# Antibody Fv mutations against YmcA

The target is the cell fate regulator YmcA from Kurthia.

Target sequence: MSHTKEEVLAKARQIAQMMEETEEVEFFKRAEKQIDANGKVSEIIAQMKALQKQAVNLQHFGKKQALAEVEAKIEALESTLYAMPIVEEFQVVQQEVNELLQMVSQTIVQRVDETTK

Starting heavy (HC) and light (LC) chains, each numbered sequentially: VH: EVQLQQSGTVLARPGASVKMSCKASGYSSTNYYIHWVKQRPGQGLEWIGTISQDKGVVSYNQKFKGKAKLTAVTSASTAYMEVSSLTNEDSAVYYCTRGPSPSSTRLNYWGQGTSVTVSS VL: DVLMTQTPLSLPVSLGDQASISCRSSQSVVDFIDVTRLEWYLQKPGQSPKLLIYKLSRQASGVPDRFSGSGSGTDFTLKISRVEAEDLGVYYCFQSGVRFTFGGGTKLEIK

Here is the predicted structure of the unmutated complex.
């Protein structure tokens, strides 16, 4: 089987994208599981999601004063959430994994480019 | 009121390093982050990285890892960025800007920018 | 990294026209609490950027109602219902769902 340089590079990019999407989804699901297992974190997130849904409705109906009050509550909860040590640690790990996945994807593309020269 | 005051214009030679500052006032640094943004002449905005003002935790755009170094001195309410191994491509205006969390959705406060020119 | 693609690169208008600026992300910018982390900034000549829209469609304080943000999936739009002289400058979309990425910018200028 023979392929043009363009076909090989397109396939390599598709494979790299599939790897990133799959591993990011799995990482996100593990992050949700760990967050859900922490009762206080789970309660704060549930409150934020409920308030966000309210905010969407208030914005839709043009209720600017009520929207501002709900947004202030969301911001207070968000500040509390991101100040929690478990959340801070988790975001650092998530960022490190994402950086590694990008480096792996770039390395695969570079090696395909070098091989097809 | 919240203010971000950046250090003055820098003229530098290729291969040198520059360290610029962003002094914050009008708020407590607890839980606040400073973002750094690059803009080359006539070009768009690029995010460089983010540092927590009180904890010194840094998150970098991969493109700038090894090129930029973010630090903070909490007692002086000042964040710093050092750009090393300067080339012409580092000639830019560098902004600092504030958000309340690592995933800022409201960059309401911007410094005035620090202009860096790299020439031989 | 999430790529943010803006179109058009330049948008010439007459005062009073409606303007529409598009931004597309290479992946979802919705965070784990279901917030779409998309923002729009305006940078006027010689000035720092200013926030216009956050969380997809919410106006920042002091932003005129003629500015509106919308979108679905990975496609986002900023609309200006009636362009005024003070609206001229470069508009940037910005995502903070997966790290931080600015779009390439759209220059709004007079024909």

All structures here are computed, so every effect on binding is a prediction, not a measurement.

## Step 1: alanine in place of HC Ser103, asparagine in place of LC Phe32, methionine in place of LC Tyr54

HC Ser103 (CDR-H3) grazes target Tyr82, LC Phe32 (CDR-L1) rests against target Ile35, and LC Tyr54 (framework) hydrogen-bonds to target Glu71. Predicted affinity is about the same, so the starting sequence remains the working design.

The alanine settles against Tyr82, but the asparagine leaves Ile35 and the methionine loses Glu71. Gains and losses may cancel.

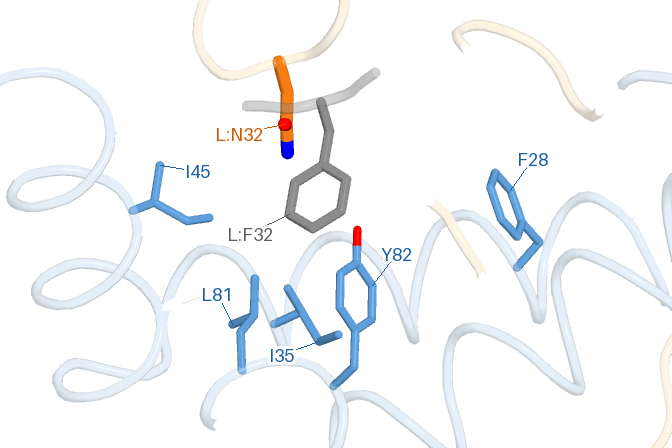
Asparagine (orange) in place of LC Phe32 (gray), with target residues including Ile35, Ile45 and Tyr82 in blue. These views use one predicted model apiece and draw its polar contacts as dashes; some don't hold up in repeat predictions, and the text doesn't count them.

## Step 2: lysine in place of HC Pro100, valine in place of HC Ser103

In CDR-H3, Pro100 makes no lasting contact and Ser103 only brushes target Tyr82. Predicted affinity rises, and both mutations enter the working design.

The lysine lies against target Glu75, while the valine and neighboring HC Pro102 meet Tyr82. Nonpolar cover for that ring plausibly helps, though neither mutation is tested alone.

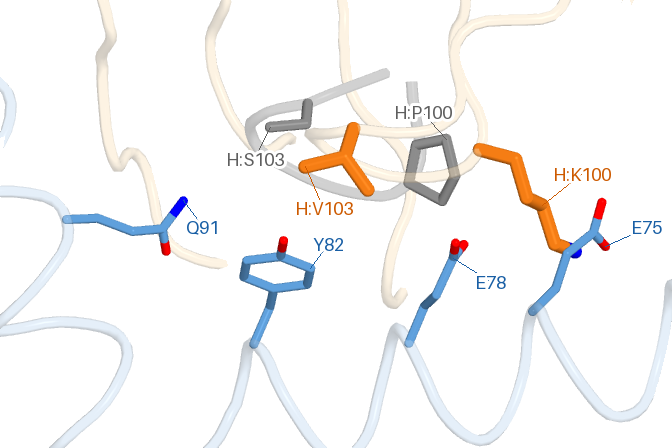
Lysine in place of HC Pro100 and valine in place of HC Ser103, with target Glu75, Glu78, Tyr82 and Gln91.

## Step 3: leucine in place of LC Tyr54

This framework tyrosine leans on target Glu71 and hydrogen-bonds to it. Predicted affinity holds steady, and the mutation is not kept.

Leucine makes no stable contact, while LC Asp31 gains a hydrogen bond to target Tyr82. The tyrosine's bond seems dispensable, perhaps because basic binder residues already engage Glu71.

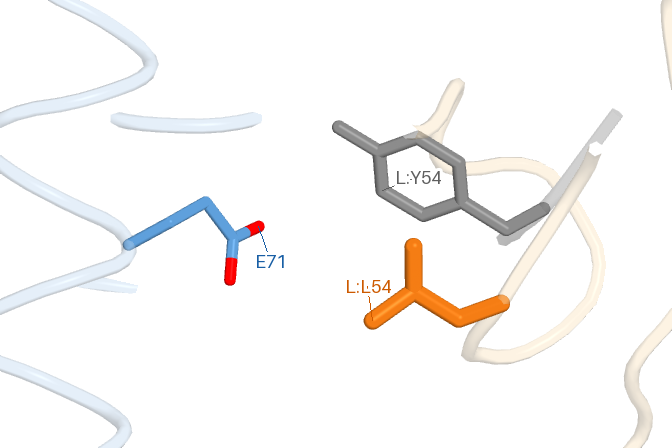
Leucine in place of LC Tyr54, with target Glu71.

## Step 4: arginine in place of HC Tyr33 and LC Tyr54, tryptophan in place of LC Lys55

HC Tyr33 (CDR-H1) skims target Tyr82. LC Tyr54 hydrogen-bonds to target Glu71, and LC Lys55 (CDR-L2) forms a salt bridge with it. The set is expected to reduce affinity and is dropped.

The pose shifts. HC Arg33 finds no partner, LC Arg54 pairs with Glu71, and the tryptophan covers target Glu71, Ile74 and Glu75. A bulky ring may suit this acidic patch less than lysine does, but the effects cannot be separated.

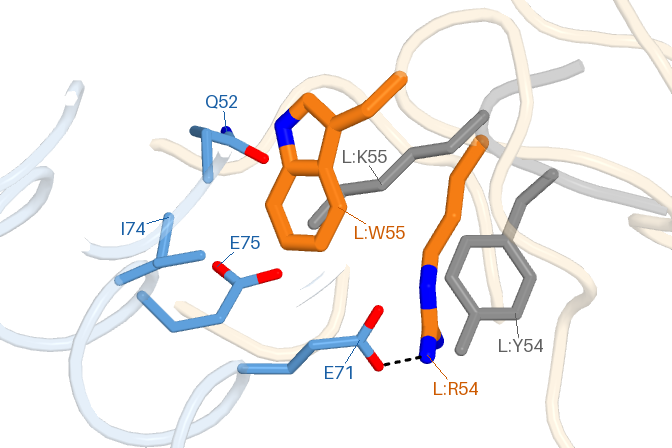
Arginine in place of LC Tyr54 and tryptophan in place of LC Lys55, with target Gln52, Glu71, Ile74 and Glu75.

## Step 5: tryptophan in place of HC Pro102, tyrosine in place of HC Arg106 and LC Arg58

In CDR-H3, Pro102 contacts target Tyr82, and Arg106 forms salt bridges with target Glu71 and Glu75. LC Arg58 (CDR-L2) pairs with Glu71 too, hydrogen-bonds to target Gln59 and touches target Leu67. Predicted affinity falls, so the working design stands.

In a shifted pose, the tryptophan reaches target Glu88, Gln91 and Val92. Both tyrosines still meet glutamates, but their neutral side chains probably cannot make up for the lost salt bridges.

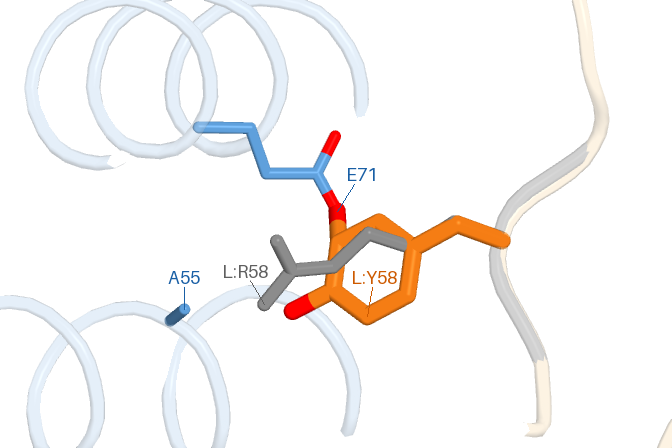
Tyrosine in place of LC Arg58, with target Ala55 and Glu71 and the old binder overlaid on the new pose.

## Step 6: tyrosine in place of HC Asn31, leucine in place of LC Phe32, glutamate in place of LC Arg58

HC Asn31 (CDR-H1) touches target Ser79, LC Phe32 now sits against target Ile45 and Leu81, and LC Arg58 pairs with target Glu71. Predicted affinity is lower, and nothing is kept.

The tyrosine has no lasting contact, and the leucine moves to target Tyr82 and Phe90. The glutamate touches target Gln59, and LC Lys55 also loses its bridge to Glu71. Reversing a charge beside this acid likely contributes.

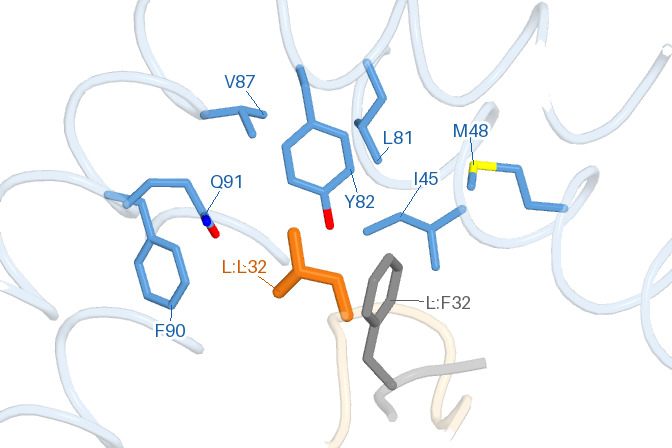
Leucine in place of LC Phe32, with target residues including Ile45, Leu81, Tyr82 and Phe90.

## Step 7: leucine in place of LC Val29, isoleucine in place of LC Phe32

In CDR-L1, Val29 has no consistent target partner, while Phe32 contacts target Ile45 and Leu81. Predicted affinity is essentially unchanged, and neither mutation is adopted.

The pose shifts, the leucine stays uninvolved, and the isoleucine keeps only Ile45. A new hydrogen bond from LC Arg58 to target Gln52 may offset the loss.

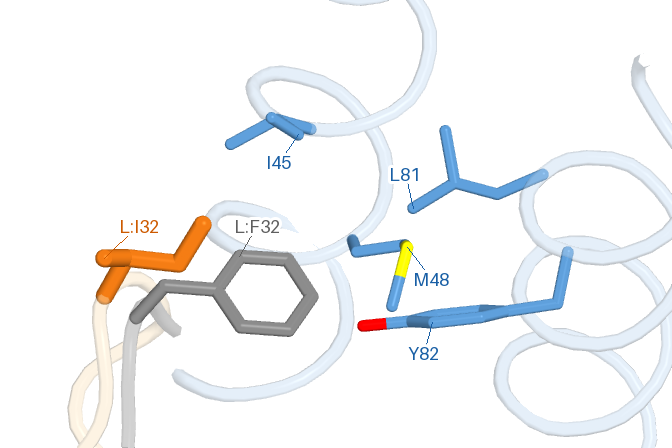
Isoleucine in place of LC Phe32, with target Ile45, Met48, Leu81 and Tyr82.

## Step 8: aspartate in place of HC Ser59, histidine in place of LC Arg58

HC Ser59 (CDR-H2) grazes target Gln95, and LC Arg58 engages target Gln59, Leu67 and Glu71. Predicted affinity falls, and the pair is discarded.

The aspartate is as peripheral as the serine, while histidine only brushes target Gln52 and Glu71. Shorter and mostly neutral, it is the likelier cause. Every replacement of Arg58 so far accompanies a loss, though always alongside other mutations.

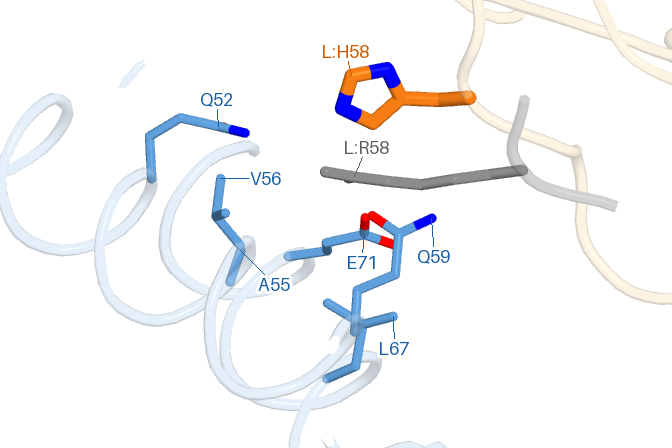
Histidine in place of LC Arg58, with target residues including Gln52, Gln59, Leu67 and Glu71.

## Step 9: threonine in place of HC Gly99 and LC Ile33, valine in place of LC Gly97

Neither HC Gly99 (CDR-H3) nor LC Gly97 (CDR-L3) holds a contact, while LC Ile33 (CDR-L1) lies against target Met48 and Lys49. Predicted affinity is higher, and all three mutations join the working design.

HC Thr99 stays off the target, LC Thr33 meets target Ile45 and Met48, and LC Val97 skims target Gln91 and Gln94. LC Phe32 now nestles among target Ile35, Ile45, Leu81, Tyr82, Val87 and Phe90. The benefit may come indirectly from this seating of the ring, with no single mutation clearly responsible.

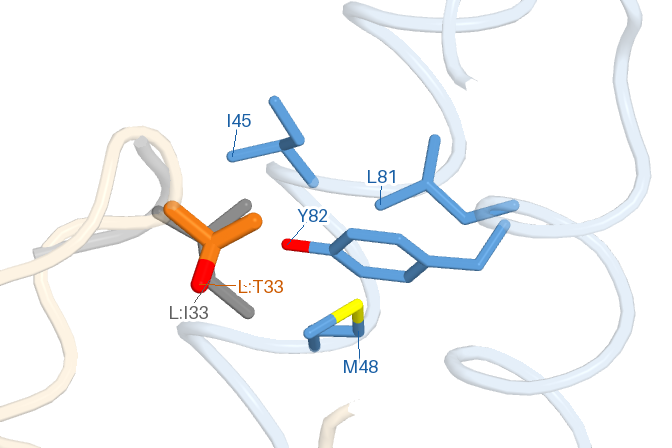
Threonine in place of LC Ile33, with target Ile45, Met48, Leu81 and Tyr82 and the old binder overlaid on the new pose.

## Step 10: isoleucine in place of LC Phe32

Phe32 spans the hydrophobic target patch just described. The mutation is expected to reduce affinity, so phenylalanine stays.

Isoleucine retains only target Ile45. The same swap is tolerated in step 7, probably because the ring has less contact to lose there.

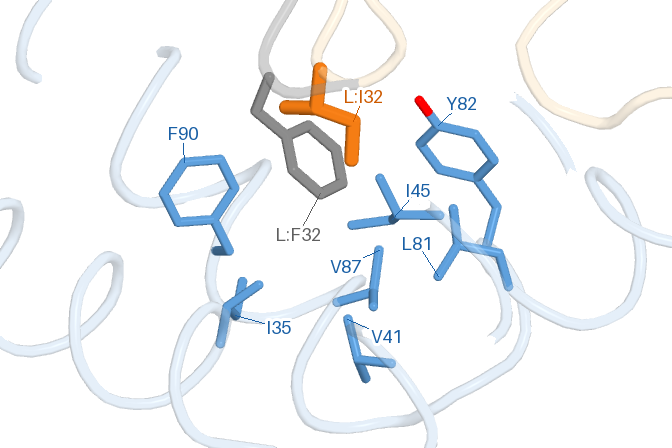
Isoleucine in place of LC Phe32, with target residues including Ile35, Ile45, Val87 and Phe90.

## Step 11: serine in place of LC Lys55

Lys55 runs alongside target Gln52 and forms a salt bridge with target Glu71. With serine, predicted affinity falls, and the lysine is retained.

Serine holds neither partner, and nearby LC Ser57 and Arg58 lose hydrogen bonds. This isolated mutation suggests that the position needs reach and positive charge.

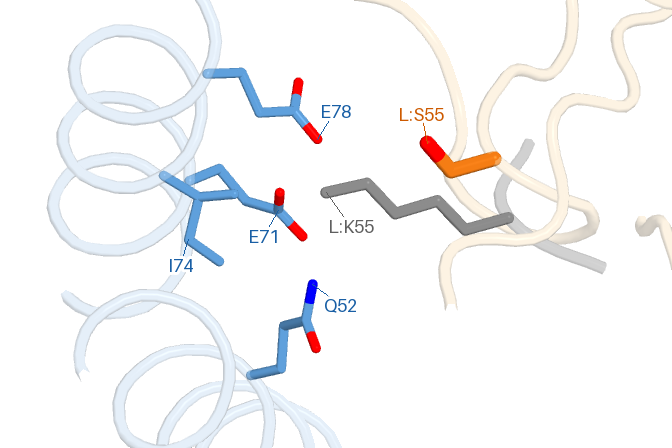
Serine in place of LC Lys55, with target Gln52, Glu71, Ile74 and Glu78.

## Step 12: tyrosine in place of HC Arg106, valine in place of LC Arg99

HC Arg106 forms a salt bridge with target Glu75, as LC Arg99 (CDR-L3) does with target Glu99. Predicted affinity stays level, and the working design is unchanged.

The tyrosine only grazes Glu75, and the valine brushes target Gln95 and Asn98. These bridges appear to add little, which hints that the loss in step 5 owes more to the other mutations there.

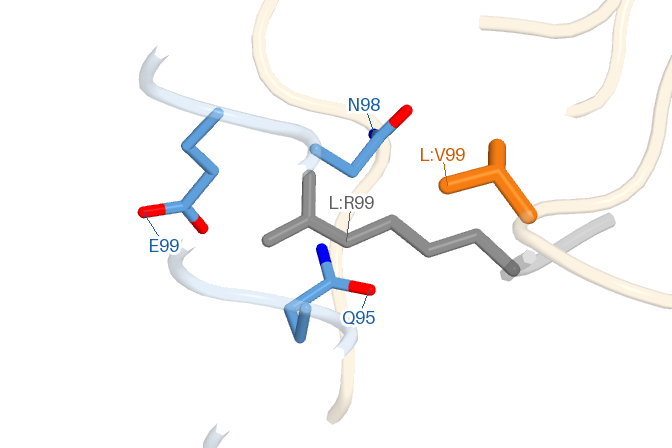
Valine in place of LC Arg99, with target Gln95, Asn98 and Glu99.

## Step 13: alanine in place of LC Val35

Val35 (CDR-L1) makes only glancing contact with target Gln52. Predicted affinity is lower with alanine, which is set aside.

Alanine has no stable contact, and LC Lys55 switches from target Glu71 to Glu78. Valine may matter by positioning its neighbors.

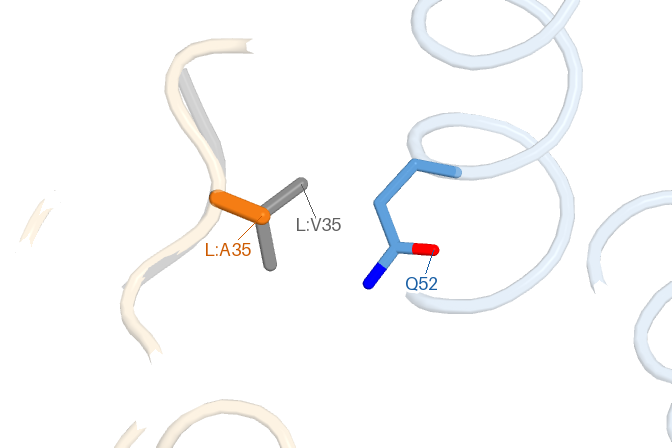
Alanine in place of LC Val35, with target Gln52.

## Step 14: isoleucine in place of LC Asp31

Asp31 (CDR-L1) lightly touches target Tyr82. Predicted affinity falls, so the aspartate remains.

The pose shifts, leaving isoleucine skimming target Gln102, and LC Phe32 loses target Ile35 and Val87. Aspartate may support the loop shape that presents the ring.

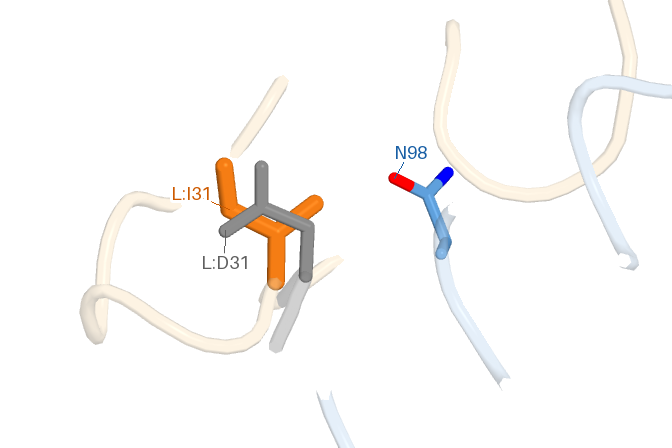
Isoleucine in place of LC Asp31, with target Asn98 and the old binder overlaid on the new pose.

## Step 15: leucine in place of LC Tyr54

Tyr54 still rests on target Glu71 and hydrogen-bonds to it. The mutation is expected to enhance affinity and enters the working design.

Leucine hardly reaches Glu71, but CDR-H3 gains contacts: HC Lys100 with target Ser79, HC Val103 with target Gln91, and HC Ser104 with target Tyr82. The smaller side chain may let that loop settle. Since the same mutation is neutral in step 3, its benefit appears to depend on the step 9 mutations.

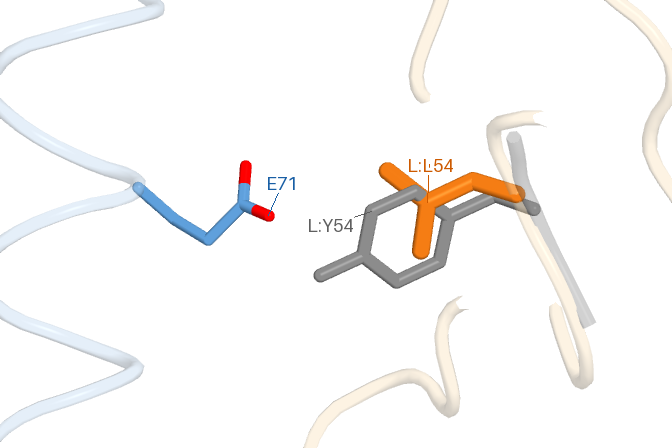
Leucine in place of LC Tyr54, with target Glu71.

## Step 16: phenylalanine in place of HC Ser29, lysine in place of LC Gln27, isoleucine in place of LC Phe32

HC Ser29 (CDR-H1) has no regular partner, LC Gln27 (CDR-L1) hydrogen-bonds to target Asn98, and LC Phe32 covers the hydrophobic patch. Predicted affinity falls sharply, and the set is dropped.

The pose shifts and the recent CDR-H3 contacts vanish. HC Phe29 stays uninvolved, while the lysine and isoleucine merely graze target Gln102 and Lys49, respectively. Losing the aromatic anchor probably explains part of the drop.

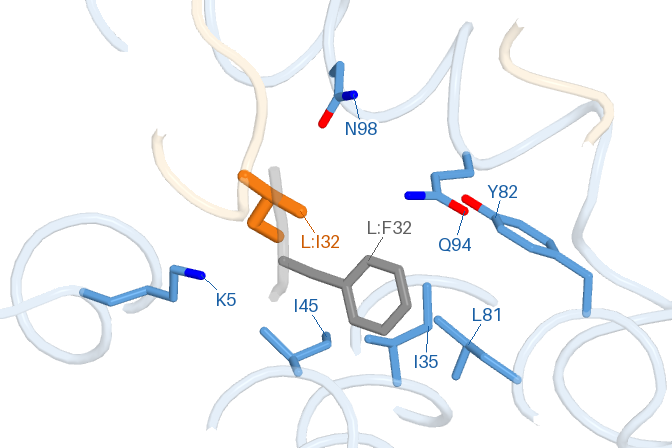
Isoleucine in place of LC Phe32, with target residues including Ile35, Ile45, Leu81 and Tyr82.

## Step 17: lysine in place of LC Gln27, isoleucine in place of LC Phe32

Gln27 again starts bonded to target Asn98, with Phe32 on the hydrophobic patch. Predicted affinity is far lower, and the working design stands.

Lysine finds no partner, isoleucine keeps only target Ile45, and HC Lys55 loses its salt bridge to target Glu88. The LC pair thus suffices for a large loss without the HC mutation, although the lysine's share is unknown.

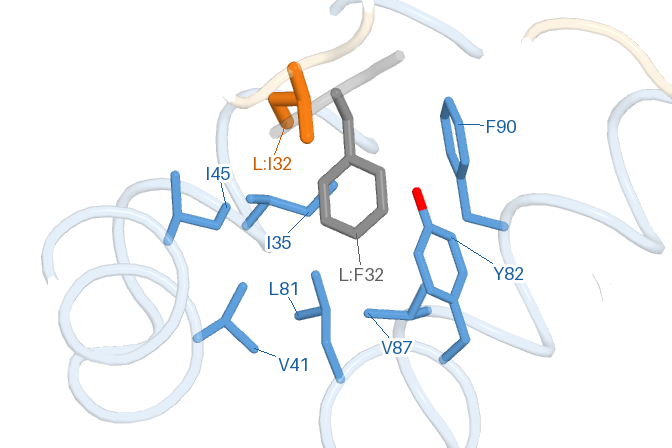
Isoleucine in place of LC Phe32, with target residues including Ile35, Val41, Ile45 and Phe90.

## The resulting design

The best design is that of step 15. It carries HC Thr99, Lys100 and Val103 with LC Thr33, Leu54 and Val97. Its predicted affinity is far higher than at the start, and its interface is modeled with moderate confidence.

Final sequences: VH: EVQLQQSGTVLARPGASVKMSCKASGYSSTNYYIHWVKQRPGQGLEWIGTISQDKGVVSYNQKFKGKAKLTAVTSASTAYMEVSSLTNEDSAVYYCTRTKSPVSTRLNYWGQGTSVTVSS VL: DVLMTQTPLSLPVSLGDQASISCRSSQSVVDFTDVTRLEWYLQKPGQSPKLLILKLSRQASGVPDRFSGSGSGTDFTLKISRVEAEDLGVYYCFQSVVRFTFGGGTKLEIK

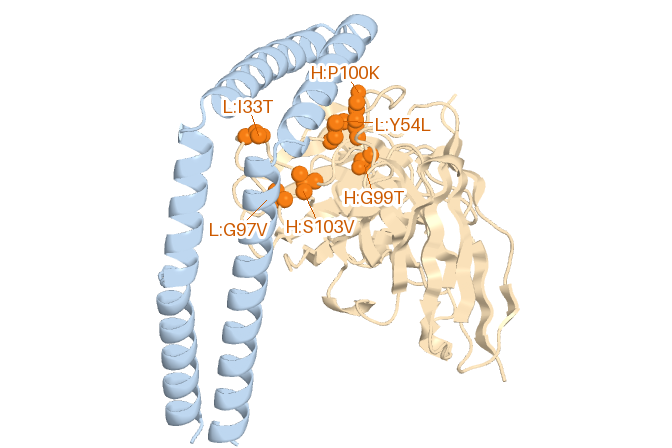
The final complex, with the target pale blue, the binder pale orange and the mutated side chains as orange spheres.

## What YmcA wants from a binder

The predictions favor phenylalanine at LC 32, seated among target Ile35, Ile45, Leu81, Tyr82, Val87 and Phe90. They also favor long, positive side chains at LC 55 and, on less direct evidence, LC 58, facing target Glu71 and Gln52. LC Asp31 and Val35 seem to support these anchors.

In CDR-H3, lysine at HC 100 and valine at HC 103 are favored together, against target Glu75 and Tyr82. Leucine at LC 54 helps once HC Thr99, LC Thr33 and LC Val97 are present. The salt bridges to target Glu75 and Glu99 appear optional.

The predictions argue against shrinking LC Phe32 once it is seated, especially together with lysine at LC 27, against removing or reversing the CDR-L2 positive charges, and against treating lightly contacting CDR-L1 residues as free to change.